Side-chain changes in a minibinder against ribosomal protein bS6

The surface that the binder covered on its target, the small ribosomal subunit protein bS6 from an Actinomycetes bacterium, was a face of beta strands and an adjoining loop, where hydrophobic side chains lay among charged ones. The binder, a helical protein of 85 residues, met it mainly with its third and fourth helices. All structures and binding effects described here were computed, and none were measured.

Target sequence: MSNYELMLVTPTSLNKDQEEGFLKKTEEIIKKNKGKVTSKKPMGKKKLAYQISGQNEGIYTLMEFEAEGKAVFELENSFRISGEVLRHGIFKIDKKEKK

Starting binder sequence: SEYKEILKLLDIVMSKSSKEEVLESLKKIKKEVKKKLKGRPKALAEALKVIKAVRKKIKEGENVEDMKTDAVVQLKIILAELAQQ

Predicted structure:
């Protein structure tokens, strides 16, 4: 069981229900792999410094989660084939007291 | 990980709000990226593209908070891809 940070950039063309549905599917993959979402930080719509897939803006979401390493593999595969992701990244983090 | 210094600089730039401070922090990030990604030319080129584009947009008057956030997120994604190799 390890701790991870997930960064998602999703298209602004997604409506509220579509964005929420995508994030729910992401959380379900984590739970399916015996994980738990420990933090979810929606950062809203932001301008991109250069276009990604023809888009000048994206919706940024940061999550922290605990899971087995299989969750990372499954999330990566899911994001690669999804039309609801402009960019993503997952990396392992060390637990640290933050001040 | 070997990218801890870059990650620390990315956290620092997120705490800055002025145009001048953000541009200076991005210069420090650029130096560290060149140093640490020297053996990874594809990732280095992408990271430098991000930094260059963000700095250009900030100088042109784009929203500093948006551009700062885009740089941090994009650079973290690049580092995440390298850490999985």
């Amino acid at each position: 069981m390890s701790n991870y940070e997930l960064m998602l950039v999703t298209p602004t063309s997604l409506n509220k229900d579509q964005e929420e549905g995508f994030l729910k599917k992401t959380e379900e993959i984590i739970k399916k792999n015996k994980g738990k979402v420990t933090s979810k930080k929606p950062m809203g719509k932001k301008k991109l410094a250069y276009q990604i897939s023809g888009q000048n803006e994206g919706i940024y979401t940061l999550m922290e989660f605990e899971a087995e390493g299989k969750a990372v593999f499954e999330l990566e595969n899911s994001f690669r084939i999804s039309g609801e992701v402009l960019r993503h990244g997952i990396f392992k983090i060390d637990k640290k007291e933050k001040k | 990980s070997e990218y801890k210094e870059i990650l620390k600089l990315l956290d620092i730039v997120m705490s800055k709000s002025s145009k001048e401070e953000v541009l200076e922090s991005l210069k420090k990030i650029k130096k560290e990226v060149k140093k640490k990604l020297k053996g990874r030319p594809k990732a280095l080129a992408e990271a430098l593209k991000v930094i260059k584009a963000v700095r250009k947009k900030i100088k042109e008057g784009e929203n500093v908070e948006d551009m700062k956030t885009d740089a941090v997120v994009q650079l973290k994604i690049i580092l995440a891809e390298l850490a999985q190799q």

Each mutant was made from the working design, the best sequence up to that point, and compared with it.

The first mutant changed E to D at position 46 and I to W at position 77. In simulations of the complex, it was predicted to bind less favorably than the working design and was set aside. The binder's I77, on helix 4, had packed against target M7, R87, H88 and G89. Tryptophan hydrogen-bonded to the H88 backbone but left M7 and R87, while the shorter D46 lost a salt bridge to target R87. The binder shifted, perhaps to accommodate the large ring, although either change could have caused the decline.

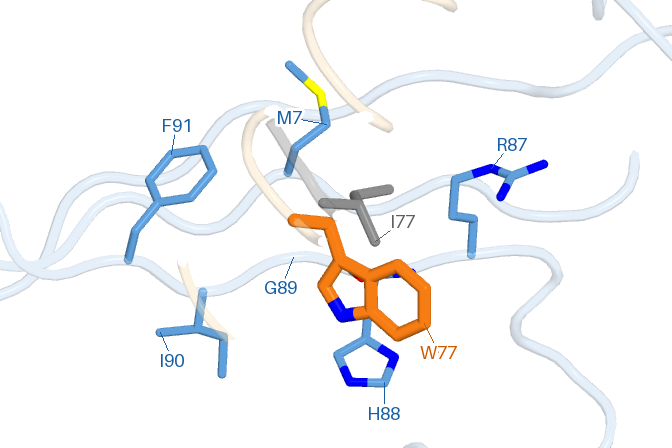
I to W at position 77 beside target M7, R87, H88 and G89, with the old side chain gray, the new one orange and target residues blue. Here and below, any dashes link polar atoms that lie close in one sampled model; the text counts only contacts that most of the models share.

The next mutant changed E to D at position 81. For predicted binding this was inconsequential, and glutamate was retained. The shorter acid gave up a salt bridge from helix 4 to target R87, which suggested that this ion pair contributed little.

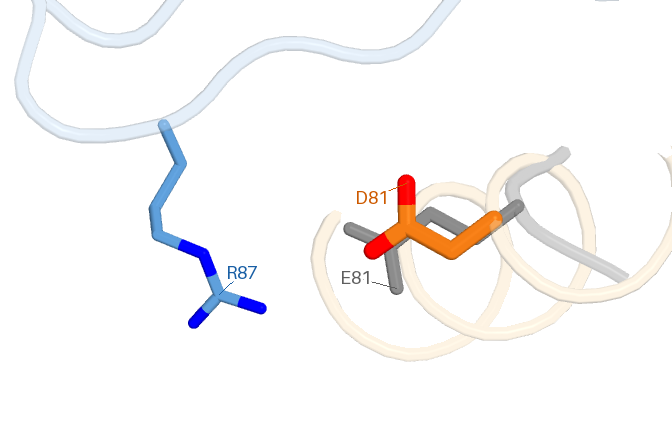
E to D at position 81, with target R87.

Changing V to Y at position 50, I to Y at position 78 and Q to N at position 84 was binding-neutral in the model, and none of these was kept. The new tyrosine on helix 3 packed against target A49 as well as target Y50, but the binder's A53 lost contact with A49 and its E46 with R87. Positions 78 and 84 only grazed the target.

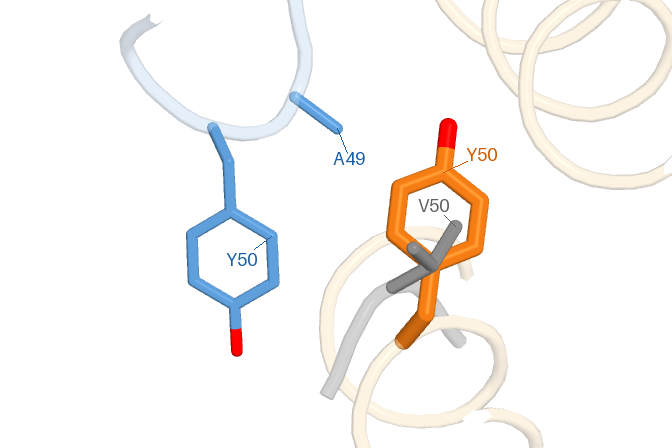
V to Y at position 50, with target A49 and Y50.

A mutant with K to Y at position 4, V to L at position 54 and E to W at position 62 was computed to bind less favorably and was discarded. The binder's Y4 packed on target E97, but L54 lost valine's contact with target A49. Tryptophan, being uncharged, could not replace the salt bridge from the binder's loop residue E62 to target K47. These losses plausibly outweighed the new contact.

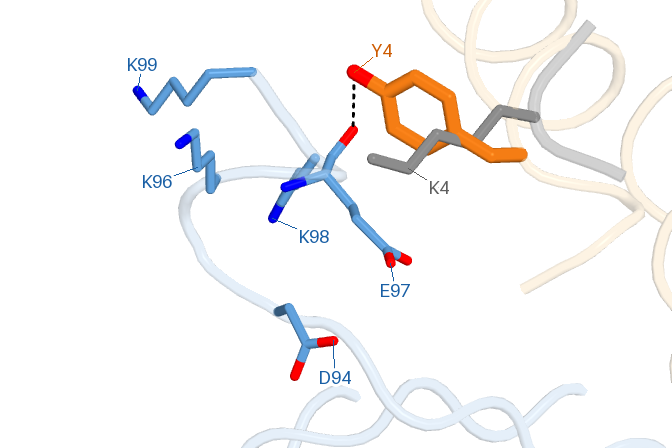
K to Y at position 4, with target D94 and K96 through K99.

Changing D to V at position 70, I to D at position 77 and A to R at position 80 was very harmful to predicted binding, and the mutant was rejected. No reliable bound arrangement emerged, so only the old contacts offered clues. The binder's D70 had hydrogen-bonded to target Y60 and the A49 backbone, which a valine side chain cannot do. The other changes put charges where I77 had packed on the strands and A80 had lain against target G89 and F91. Any of the three could have been disruptive.

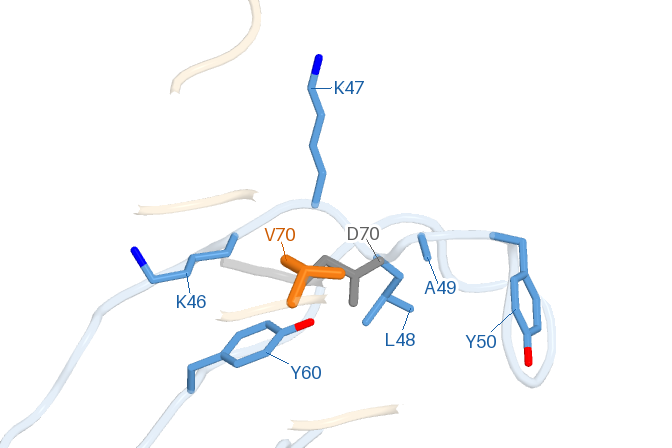
D to V at position 70, with target K46 through Y50 and Y60.

The change of K to A at position 4 was predicted to be binding-neutral and was not adopted. This helix 1 lysine had only brushed target D94, so there was apparently little to lose.

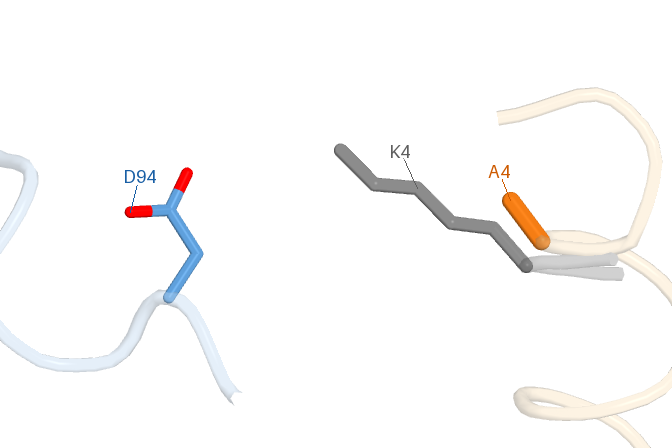
K to A at position 4, with target D94.

With D to N at position 70, the simulated complex was more favorable, and this mutant became the working design. Asparagine preserved the packing on target L48 and the hydrogen bonds to Y60 and the A49 backbone, and added packing on A49 and a hydrogen bond to the K47 backbone. An amide can donate as well as accept hydrogen bonds and is easier to bury than a carboxylate, which probably suited this stretch of target backbone.

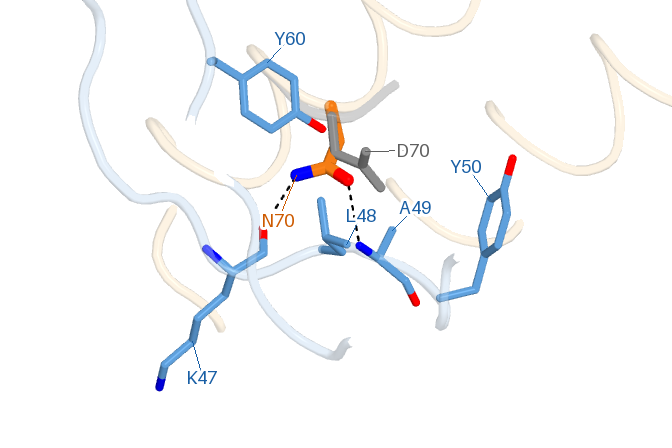
D to N at position 70, with target K47, L48, A49 and Y60.

Changing D to K at position 66 did great harm to modelled binding, so aspartate stayed. At the start of helix 4, it had formed a salt bridge with target K46 and a hydrogen bond to the K47 backbone. Lysine made neither, the binder shifted, and its E62 separated from target K47. Repulsion from the target's two lysines was the likely cause.

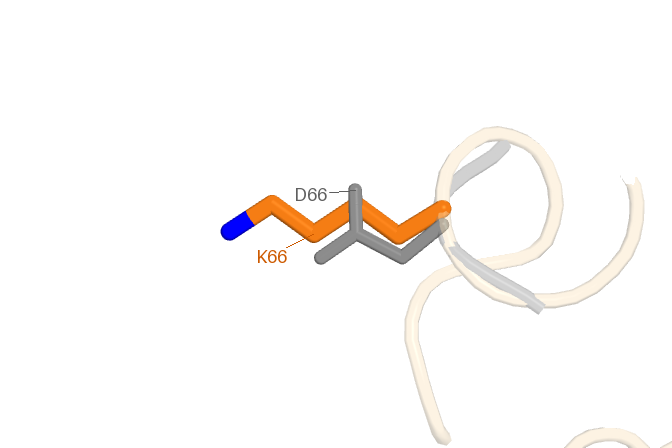
D to K at position 66, with the old binder laid onto the new pose and no target residue near enough to draw.

The pair N to S at position 63 and Q to M at position 74 was a predicted gain for binding, and both changes entered the working design. Binder position 63, in a loop, made no lasting target contact before or after. On helix 4, glutamine's hydrogen bonds to target Y60 and R87 gave way to methionine packing on I52 and R87. A flexible nonpolar chain plausibly fitted better there, though it was not tested alone. The gain came even though the binder's N70 lost its bond to the K47 backbone.

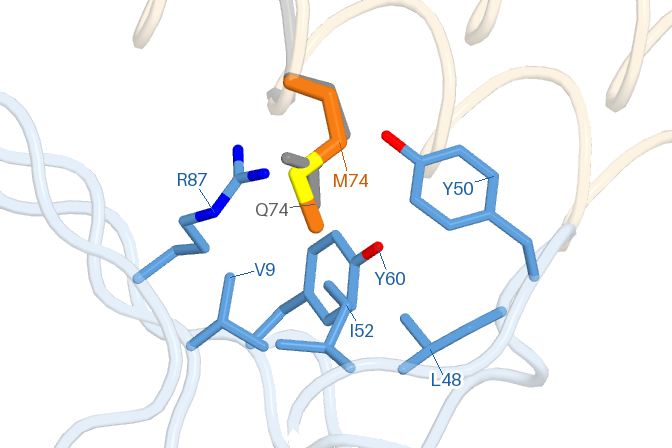
Q to M at position 74, with target V9, I52, Y60 and R87.

The mutant with S to A at position 25 was computed to bind about as favorably as the working design and was not carried forward. Neither side chain at this helix 2 position engaged the target.

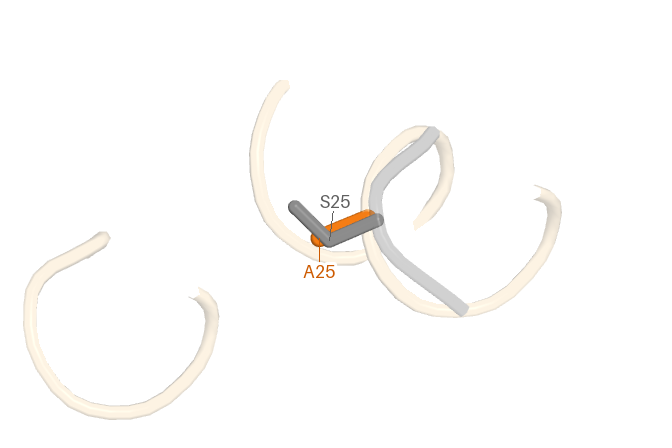
S to A at position 25, with no target residue near enough to draw.

Changing K to Y at position 4, A to H at position 53 and I to N at position 77 was severely harmful to computed binding, and all three were dropped. The binder's K4 had by then formed a salt bridge with target E97, which tyrosine lost. Its H53 added a hydrogen bond to the target's A49 backbone, but its K49 and V50 stopped packing on target Y50. The small, polar N77 left target M7 and scarcely reached R87 and H88. Lost hydrophobic packing seemed a likely contributor.

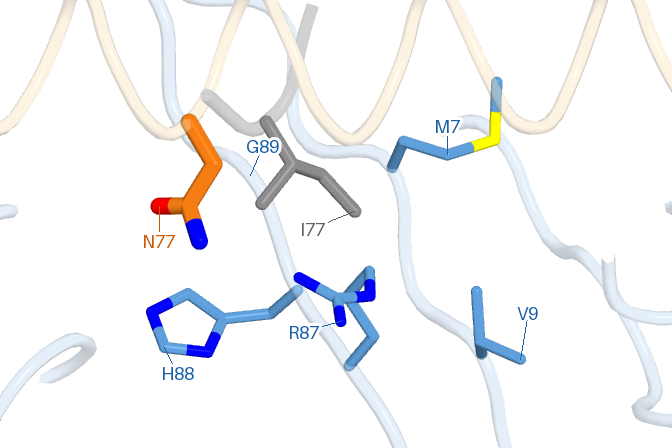
I to N at position 77, with target M7, V9, R87, H88 and G89.

The combination of E to P at position 62 and I to V at position 77 was a large predicted loss, leaving the working design unchanged. Proline removed the packing and salt bridge with target K47. Valine, only one carbon smaller than isoleucine, kept contact with target H88 but not M7 or R87. Hydrophobic character alone may have been insufficient at position 77, but the two effects could not be separated.

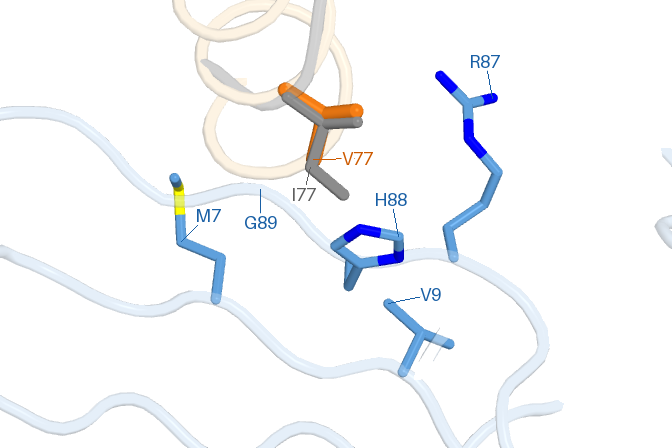
I to V at position 77, with target M7, V9, R87, H88 and G89.

With Q to A at position 84, the binder fared about as well in simulation, and glutamine remained. Alanine removed a hydrogen bond from the end of helix 4 to target E76, evidently at little cost.

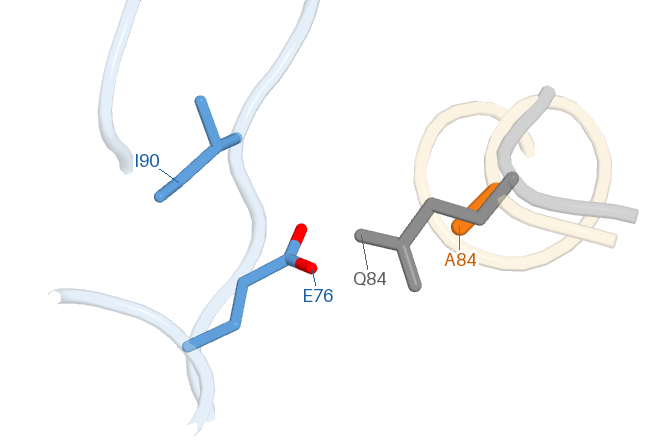
Q to A at position 84, with target E76 and I90.

Changing Q to S at position 84 was inconsequential for predicted binding and was also passed over. The short hydroxyl side chain did not hold on to target E76, again suggesting that this bond was dispensable.

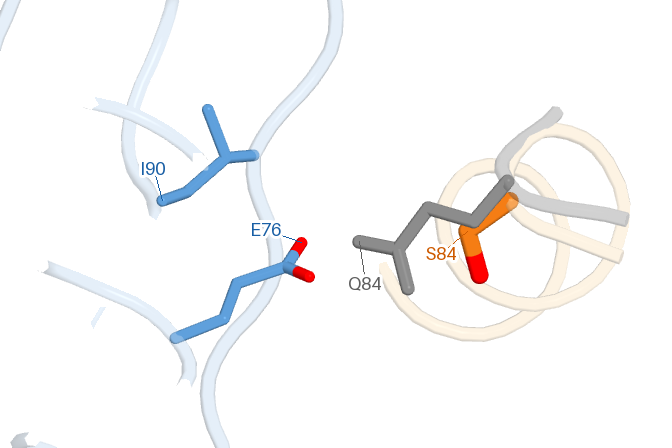
Q to S at position 84, with target E76 and I90.

The change of M to A at position 67 was a loss for modelled binding, so methionine was kept. It had stretched from helix 4 across target K47, L48 and A49, and alanine contacted none of them steadily. The binder's D66 also lost its hydrogen bond to the K47 backbone. New contacts elsewhere apparently failed to replace this packing.

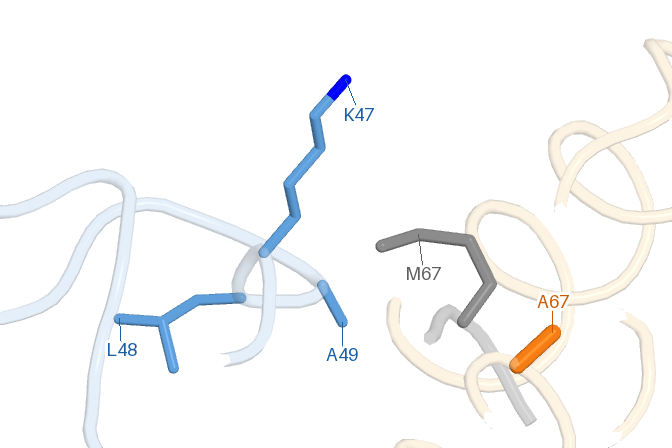
M to A at position 67, with target K47, L48 and A49.

A mutant with L to A at position 7, I to L at position 58 and T to V at position 69 was predicted to bind more favorably and became the working design. The binder's V69 packed on target M43, K46 and Y60 as threonine had, with a methyl group replacing the hydroxyl. Its A7 settled on target F91, and its L58 stayed clear of the target. Binder M14 also reached target M43 and binder E65 paired with target K46, although binder D11 approached the like-charged target E5. The smaller residue at position 7 may have let helix 1 move closer, but no single change could be credited.

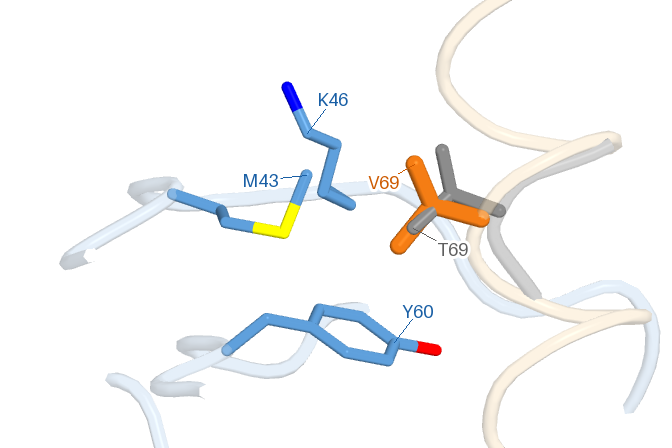
T to V at position 69, with target M43, K46 and Y60.

This last mutant was the best overall and was predicted to bind far better than the starting design. It carried A7, L58, S63, V69, N70 and M74.

Final binder sequence: SEYKEIAKLLDIVMSKSSKEEVLESLKKIKKEVKKKLKGRPKALAEALKVIKAVRKKLKEGESVEDMKVNAVVMLKIILAELAQQ

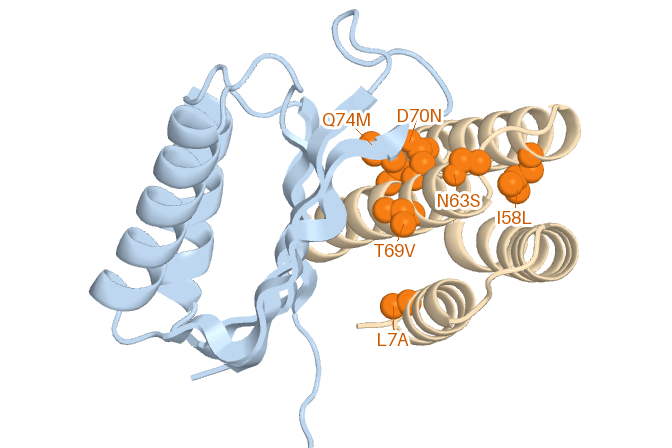
The final complex, with the target pale blue, the binder pale orange and side chains that differ from the start as orange spheres.

Taken together, the predictions favored an interface carried by helix 4. Against the target's K46 to A49 segment, they favored an acid at binder position 66, a long nonpolar side chain at 67 and a neutral amide at 70, each supported by a single-change mutant. Evidence from combined changes pointed to an acid at 62 for target K47, valine at 69 for M43 and Y60, methionine at 74 for I52 and R87, isoleucine at 77 for M7, R87 and H88, and alanine at 7 and 80 for F91. The ion pair at binder position 81 and the hydrogen bond at 84 mattered little. The predictions argued against a positive charge at 66, a truncated side chain at 67 and replacement of I77, since every mutant lacking that isoleucine fared worse, though always alongside other changes.